# A nanobody against the plasmid-encoded fimbriae regulatory protein, mutation by mutation

The starting design was a nanobody (VHH) that sat across a largely helical face of the plasmid-encoded fimbriae regulatory protein from Enterobacteriaceae, using all three CDRs and part of its framework.

Target sequence, possibly one domain of the protein: MSNDACDKILSFMQSQANGRINIPVRTRSIADAAGLIIYQARAYLVTLEGAGVVEKMNAGKGVSGRWRLV

Starting nanobody: EVQVVESGGGLVQPGGSLRLSCAASGFSFEDPDILVGWYRQAPGNQHERVAIITYRGIVFYPDSVKGRFTISRDNAKNTGYLQMNSLKSEDTAVYYCAAFDLSDPGKSYWGQGTQVTVSS

The two are predicted to dock like this:
């Protein structure tokens, strides 16, 4: 696992939050930006959520997860 | 055994400063997947995130402490720090250090807390 994957995830999400609206971002978009497969990106995002850095927006059954910085 | 232990809490007057330390054992802050954070809880409230720092030094603060608190980490010493300046009575709480392993989802290590009291 690359030691800069967390930096890539957070840098991408920060770039999305620099506008006036903090629009939630799909897990796939985060994975693509960080050069990760979806399962790797989700693992990082779950830990970041537990730390209170990100929040998951669409936790409903059958809905792709979206995330935003808290 | 794997643990983090806080120190540096105490009683301070408004406007004063404190520096909290978080000593880790059983795992290494030189691991790039270790995220370090500080949280606080006042009586009757849920935990509030106070500061987070990544291995490469990306930091996150809520507006309530931004500009007054600074998180840092010395990975070689396995220690994290929270410098708290311009303290206010509303900063009174038990402060907890936490470490999160980004490679192991849901895995986190929490200390027992250190009391910070800001009072005249």
């Amino acid at each position: 696992m690359s030691n800069d994957a967390c930096d890539k995830i957070l840098s991408f999400m920060q770039s999305q939050a620099n506008g006036r609206i903090n629009i939630p971002v799909r897990t796939r978009s985060i994975a693509d930006a960080a050069g990760l497969i979806i399962y790797q990106a989700r693992a990082y995002l779950v830990t970041l959520e537990g730390a209170g850095v990100v929040e998951k927006m669409n936790a409903g059954k059958g809905v792709s997860g979206r995330w935003r910085l808290v | 055994e794997v643990q983090v232990v806080e120190s540096g809490g105490g009683l301070v007057q408004p406007g004063g400063s404190l520096r909290l330390s978080c000593a880790a054992s059983g795992f290494s802050f030189e691991d790039p997947d270790i995220l370090v954070g500080w949280y606080r809880q006042a009586p009757g409230n849920q935990h509030e995130r106070v500061a987070i720092i990544t291995y490469r030094g990306i930091v996150f603060y809520p507006d309530s402490v931004k500009g007054r608190f600074t998180i840092s980490r010395d990975n070689a010493k396995n220690t994290g720090y929270l410098q708290m300046n311009s303290l206010k009575s509303e900063d009174t709480a038990v402060y907890y250090c936490a470490a999160f392993d980004l490679s192991d989802p849901g895995k986190s290590y929490w200390g027992q807390g250190t009391q910070v009291t800001v009072s005249s």

Numbering is sequential along each chain and follows no antibody scheme. Nothing here was assayed: the structures and all effects on binding are a model's predictions.

In CDR3, F100 lay against target G50 and A51, L102 nestled among target C6, Y44, T47 and L48, and P105 covered target A43 and V46. Framework residues Y39 and R49 hydrogen-bonded to the target backbone at A51 and G52, respectively. In CDR2, I52, I58 and F60 spread over target D7, L10, A51 and V53, while R56 formed a salt bridge with D7. CDR1 put P32 against target N3 and hydrogen-bonded to target Y44 through D33.

In each round, a script mutated the best design so far, the incumbent, and the variant was compared with it.

## CDR3 and the neighboring CDR2 contacts

Round 1 tried F100M in CDR3, and predicted binding was weaker. The phenyl ring had rested on target G50 and A51, whose small size lets a flat side chain approach the helix closely. Methionine is also hydrophobic, but it is flexible and lacks that broad face. This explanation is an inference, since the variant could not be placed reliably on the target.

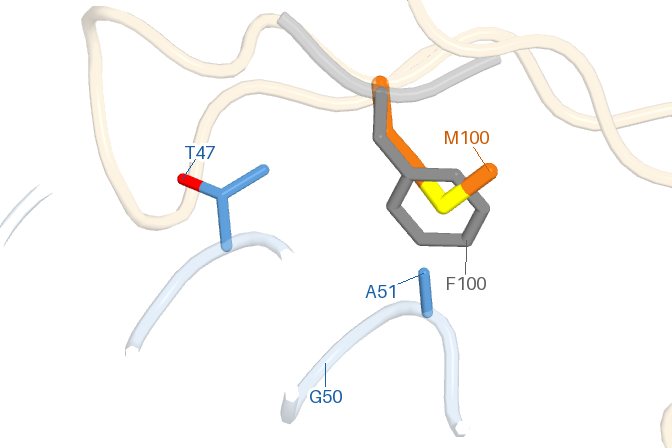
F100M near target T47, G50 and A51, with the old side chain in gray, the new one in orange and target residues in blue. In every panel, a dashed line is a polar contact in that particular model; the description keeps to bonds found in a majority of the models.

Round 2 combined R56K in CDR2 with F100M, and this too weakened predicted binding. Lysine retains the charge that arginine had offered target D7, though with fewer hydrogen-bonding options. No trustworthy pose showed whether the salt bridge survived. Because F100M had already hurt on its own, the result said little about lysine.

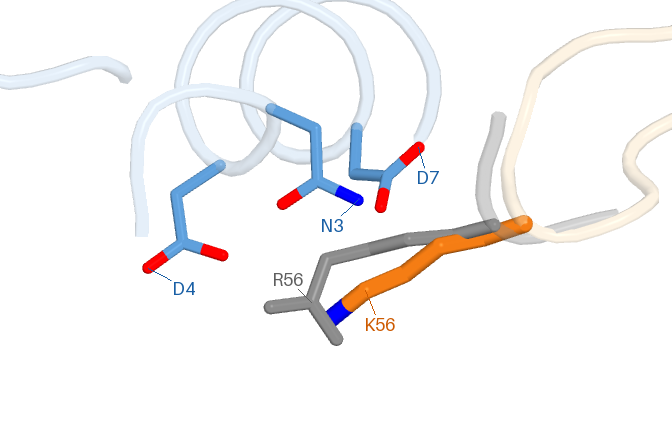
R56K beside target N3, D4 and D7.

In round 3, F60Y and F100W together gave weaker predicted binding. Both stayed aromatic, but tyrosine added a hydroxyl where F60 had met the nonpolar target residues L10 and V53, and tryptophan brought a larger ring to the site over target G50 and A51. Either could have fitted poorly, and the complex was too uncertain to say which.

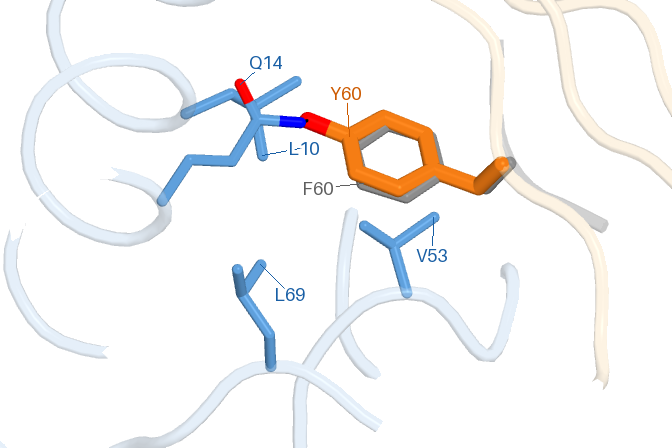
F60Y with target L10, Q14, V53 and L69.

Round 4 introduced L102E in CDR3, and predicted binding became far weaker. Leucine had been packed among target C6, Y44, T47 and L48. A carboxylate there would probably have to shed water without a positive partner to compensate, although no dependable pose was available to check.

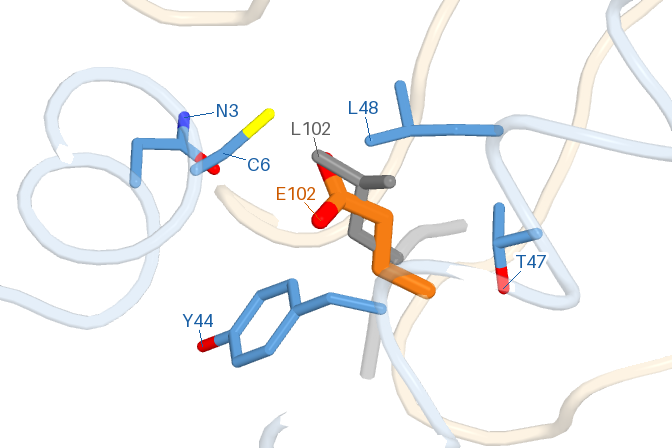
L102E among target N3, C6, Y44, T47 and L48.

L102D, in round 5, likewise left predicted binding much weaker. Aspartate carries the same charge on a shorter side chain and would replace little of leucine's nonpolar contact. Its placement was also unresolved, but the two acids together suggested that this site tolerates negative charge badly. The starting design remained the incumbent.

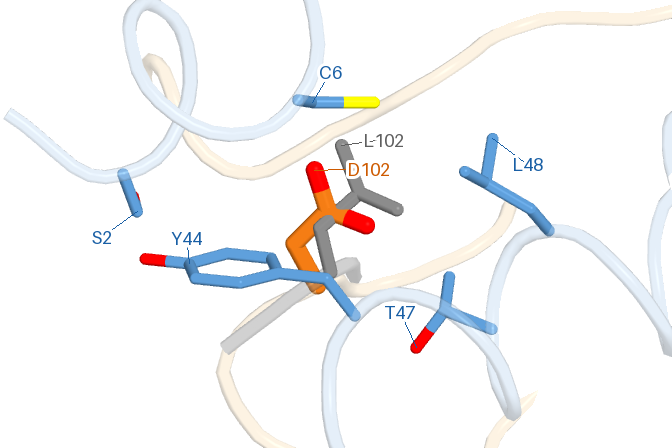
L102D among target S2, C6, Y44, T47 and L48.

Round 6 paired F60N with F100Y, and predicted binding was about unchanged. Y100 kept the ring contact with target G50 and A51 and extended it to T47. N60 gave up phenylalanine's packing and only grazed target Q14, V53 and L69.

Elsewhere, binder R49 gained a hydrogen bond to the target V70 backbone and binder T54 settled against target D7. R56 exchanged its salt bridge to D7 for a hydrogen bond from its own backbone, and L102 lost its packing on target L48. Gains and losses may have cancelled, and neither mutation was kept.

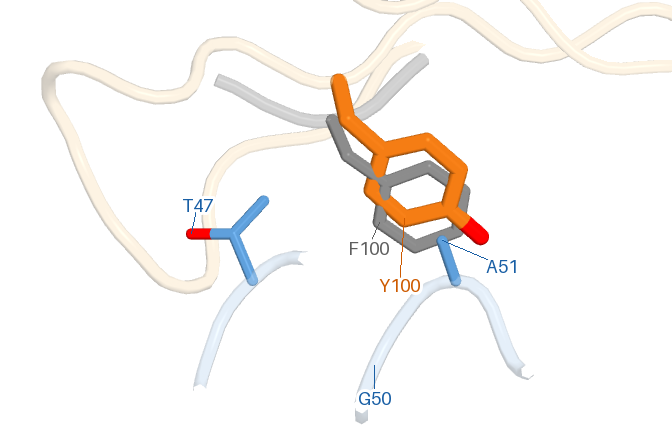
F100Y over target T47, G50 and A51.

## CDR2 along the target's N-terminal helix

Round 7 made R56K and G106A, with no appreciable change in predicted binding. K56 still leaned on target D7 but no longer formed the salt bridge. In CDR3, G106 had only brushed target T47, and alanine made no consistent contact. The salt bridge therefore looked dispensable, with the caveat that two positions had changed. The incumbent stayed.

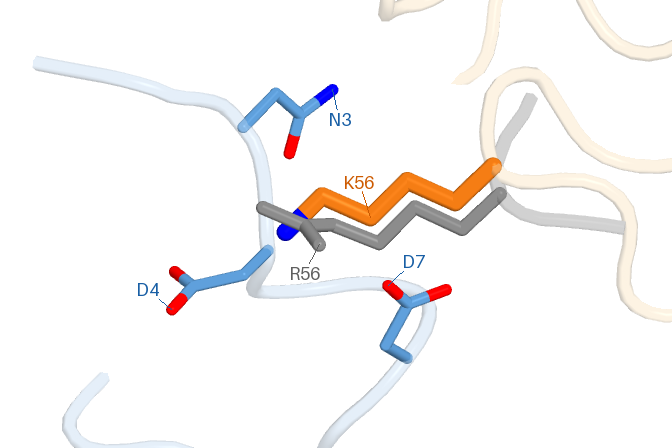
R56K and the nearby target residues N3, D4 and D7.

With T54K and R56D, both in CDR2, round 8 produced far weaker predicted binding. T54 had sat just within reach of target C6, D7 and L10, where a long lysine might be crowded. R56D replaced the positive partner of target D7 with a like charge, inviting repulsion. Both are plausible causes, but neither mutation was tried alone and the variant had no convincing pose.

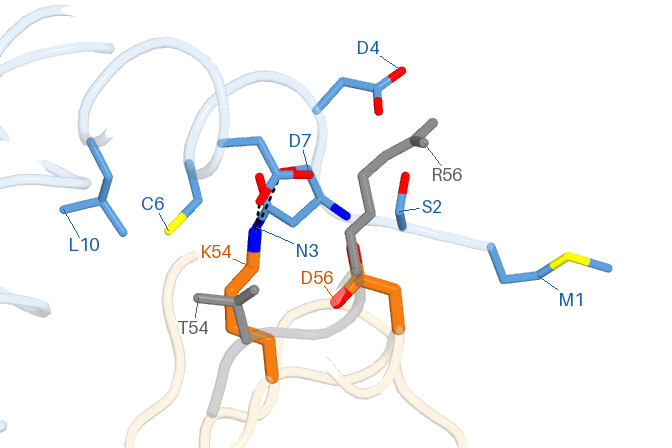
T54K and R56D facing target M1, S2, N3, D4, C6, D7 and L10.

Round 9 brought I58V and F60D into CDR2, and predicted binding was stronger. Valine, one carbon smaller, preserved the contacts with target D7 and L10. D60 gave up the ring's packing on target L10 and V53 and hydrogen-bonded to target Q14, whose amide is a natural donor for a carboxylate.

The backbone of binder V59 also bonded to Q14, T54 packed against target D7, and R56 swapped its salt bridge for a backbone hydrogen bond to D7. The new bonds to Q14 are an attractive explanation, though this round could not divide the credit. Both mutations were carried forward.

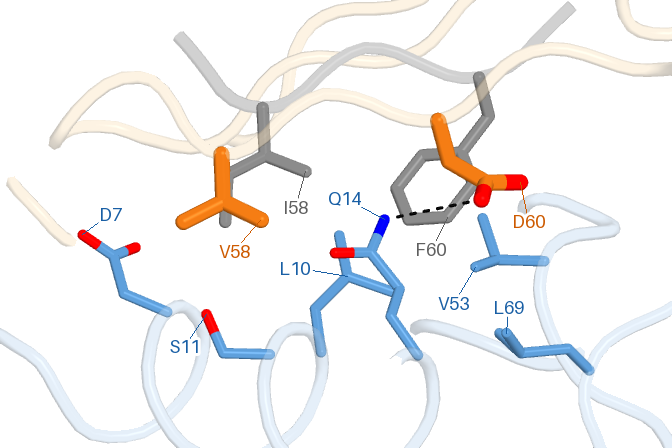
I58V and F60D alongside target D7, L10, S11, Q14, V53 and L69.

## CDR1 and CDR2 around the polar rim

Round 10 tested D33N in CDR1, which strengthened predicted binding and was kept. In the incumbent, D33 had only a glancing contact with target Y44, and the similarly sized, neutral asparagine did no more. Binder R56 gained a hydrogen bond to target N3, while T54 lost its packing on target D7. Removing a charge may have helped, but the contacts did not clearly explain the gain.

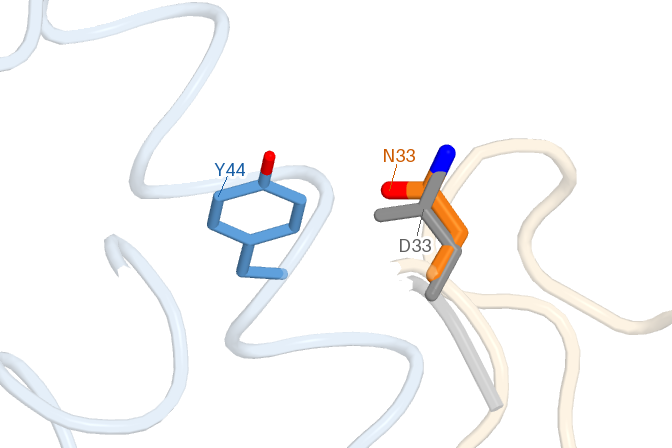
D33N next to target Y44.

R56S followed in round 11, and predicted binding was stronger again. Arginine had stretched over target D4 and D7, hydrogen-bonding to target N3 and, through its backbone, to D7. Serine hydrogen-bonded to D7 with a much shorter side chain.

CDR1 adjusted too: P32 shifted from target N3 to M1 and S2, and N33 gained a hydrogen bond to N3. A small hydroxyl may satisfy D7 while leaving the target's N-terminus room to settle against CDR1. This variant became the incumbent.

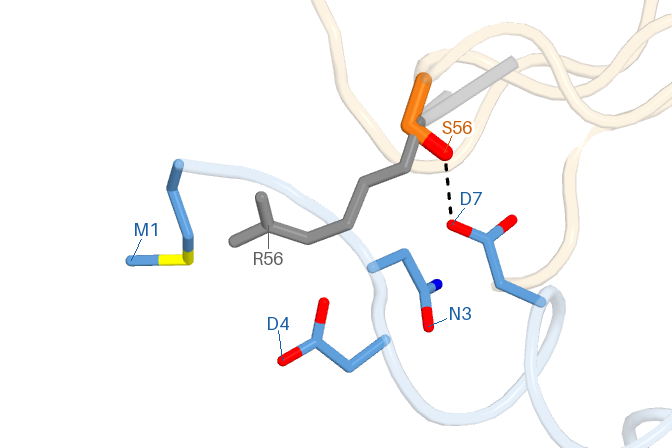
R56S near target M1, N3, D4 and D7.

Round 12 tried D60L and returned weaker predicted binding. Aspartate had been bonding to target Q14 and by then also rested on target L69. Leucine touched target V53 instead, and the V59 backbone bond to Q14 disappeared. Binder R49 and Y55 also lost their packing on target V53 and S2, respectively. As a single mutation, this supported the idea that engaging Q14 is worth more here than a hydrophobic contact with V53. D60 stayed.

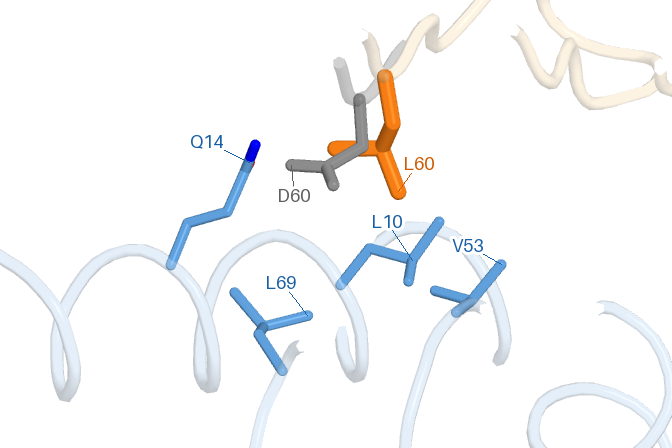
D60L with target L10, Q14, V53 and L69.

Predicted binding held roughly steady with P32E, the CDR1 mutation of round 13. Proline had lain against target M1 and S2. Glutamate lay against S2 and N3 and hydrogen-bonded to the N3 backbone, while binder Y55 came away from S2. A chain end is often adaptable, which may explain why the exchange was about even. P32 was retained.

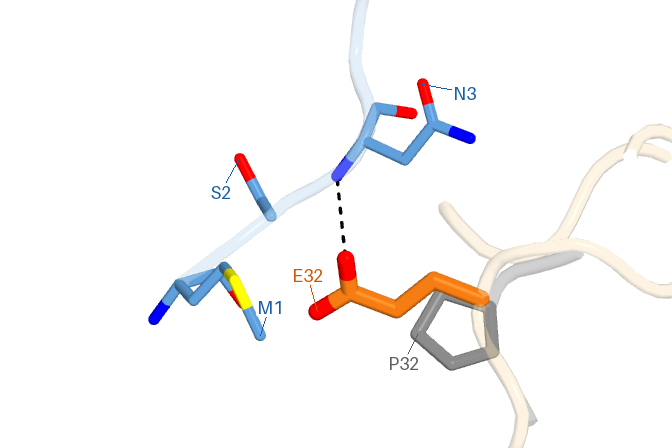
P32E beside target M1, S2 and N3.

## The central patch and its borders

Round 14 combined L35P in CDR1 with F100I in CDR3, and predicted binding was much weaker. L35 had lightly touched target C6, T47 and L48, whereas proline only skimmed C6. I100 held on to target A51 but lost G50, and binder P32 and Y55 lost their packing on the target's N-terminus.

Proline removes a backbone NH and could have distorted the base of CDR1, while branched isoleucine is a poor mimic of a flat ring. Either or both could account for the drop.

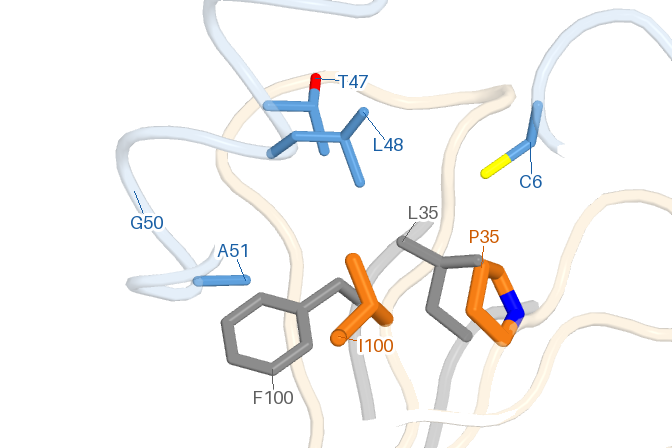
L35P and F100I near target C6, T47, L48, G50 and A51.

In round 15, Y55F and V59T in CDR2 left predicted binding essentially level. Phenylalanine packed against target S2 as tyrosine had, suggesting that the hydroxyl added little. Position 59 bonded to target Q14 through its backbone, and threonine, close to valine in shape, preserved that bond. Neither mutation was adopted.

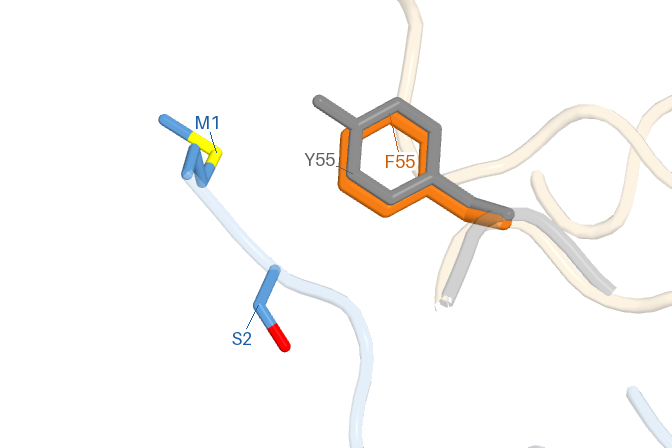
Y55F beside target M1 and S2.

Round 16 put P32M and L35F into CDR1, making predicted binding far weaker. M32 traded proline's contacts with target M1 and S2 for packing and a backbone hydrogen bond to N3. F35 pressed against target T47, L48 and A51, where leucine had made only light contact with the target, and binder R49 gained a bond to the target V70 backbone.

However, binder F100 lost target G50, P105 lost target A43, and Y55 lost target S2. The larger ring may have won its contacts by displacing CDR3, although P32M could also have contributed. The incumbent was unchanged.

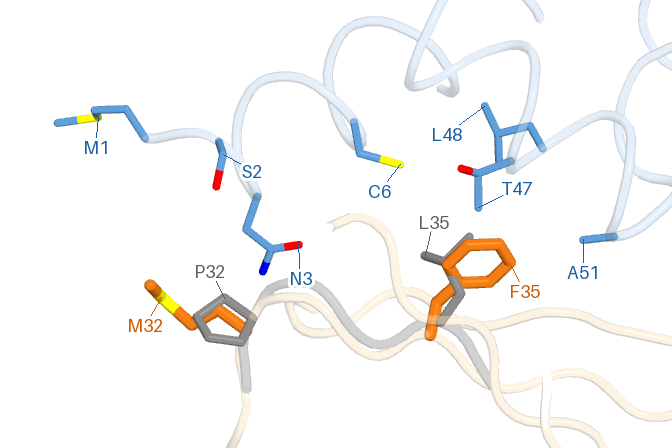
P32M and L35F with target M1, S2, N3, C6, T47, L48 and A51.

## The whole interface

The best design overall came from round 11 and carried D33N, R56S, I58V and F60D. Its predicted binding was far stronger than that of the start, with moderate confidence in the modelled interface.

Final nanobody: EVQVVESGGGLVQPGGSLRLSCAASGFSFEDPNILVGWYRQAPGNQHERVAIITYSGVVDYPDSVKGRFTISRDNAKNTGYLQMNSLKSEDTAVYYCAAFDLSDPGKSYWGQGTQVTVSS

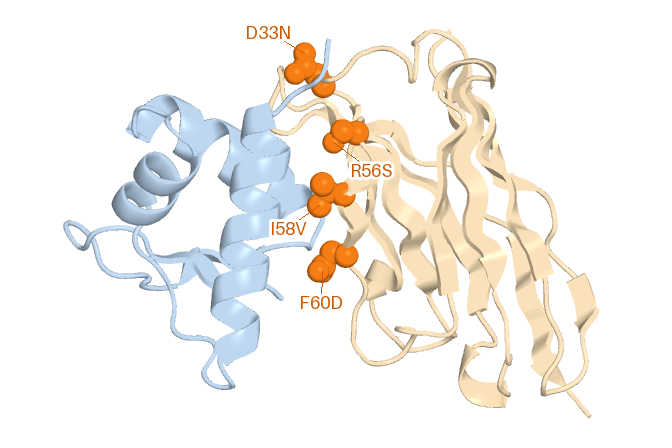
The final complex, with the target in pale blue, the binder in pale orange and the side chains that differ from the start as orange spheres.

The predictions favor a binder with a hydrophobic CDR3: leucine at 102 against target C6, Y44 and T47, and a flat ring at 100 over target G50 and A51, where phenylalanine served and tyrosine appeared tolerable. Binder Y39, R49, I52 and P105 supported this patch, though none was varied.

Along the target's N-terminal helix and tail, they favor compact polar side chains: serine at 56 for target D7, aspartate at 60 for target Q14, and neutral asparagine at 33 near target N3. Binder T54 and the V59 backbone added hydrogen bonds to D7 and Q14, respectively, while aliphatic V58 covered target D7 and L10.

The predictions argue most directly against acids at 102, methionine at 100 and leucine at 60. On the less certain evidence of paired mutations, they also discourage lysine at 54 with aspartate at 56, proline or a bulky ring at 35, and isoleucine or tryptophan at 100.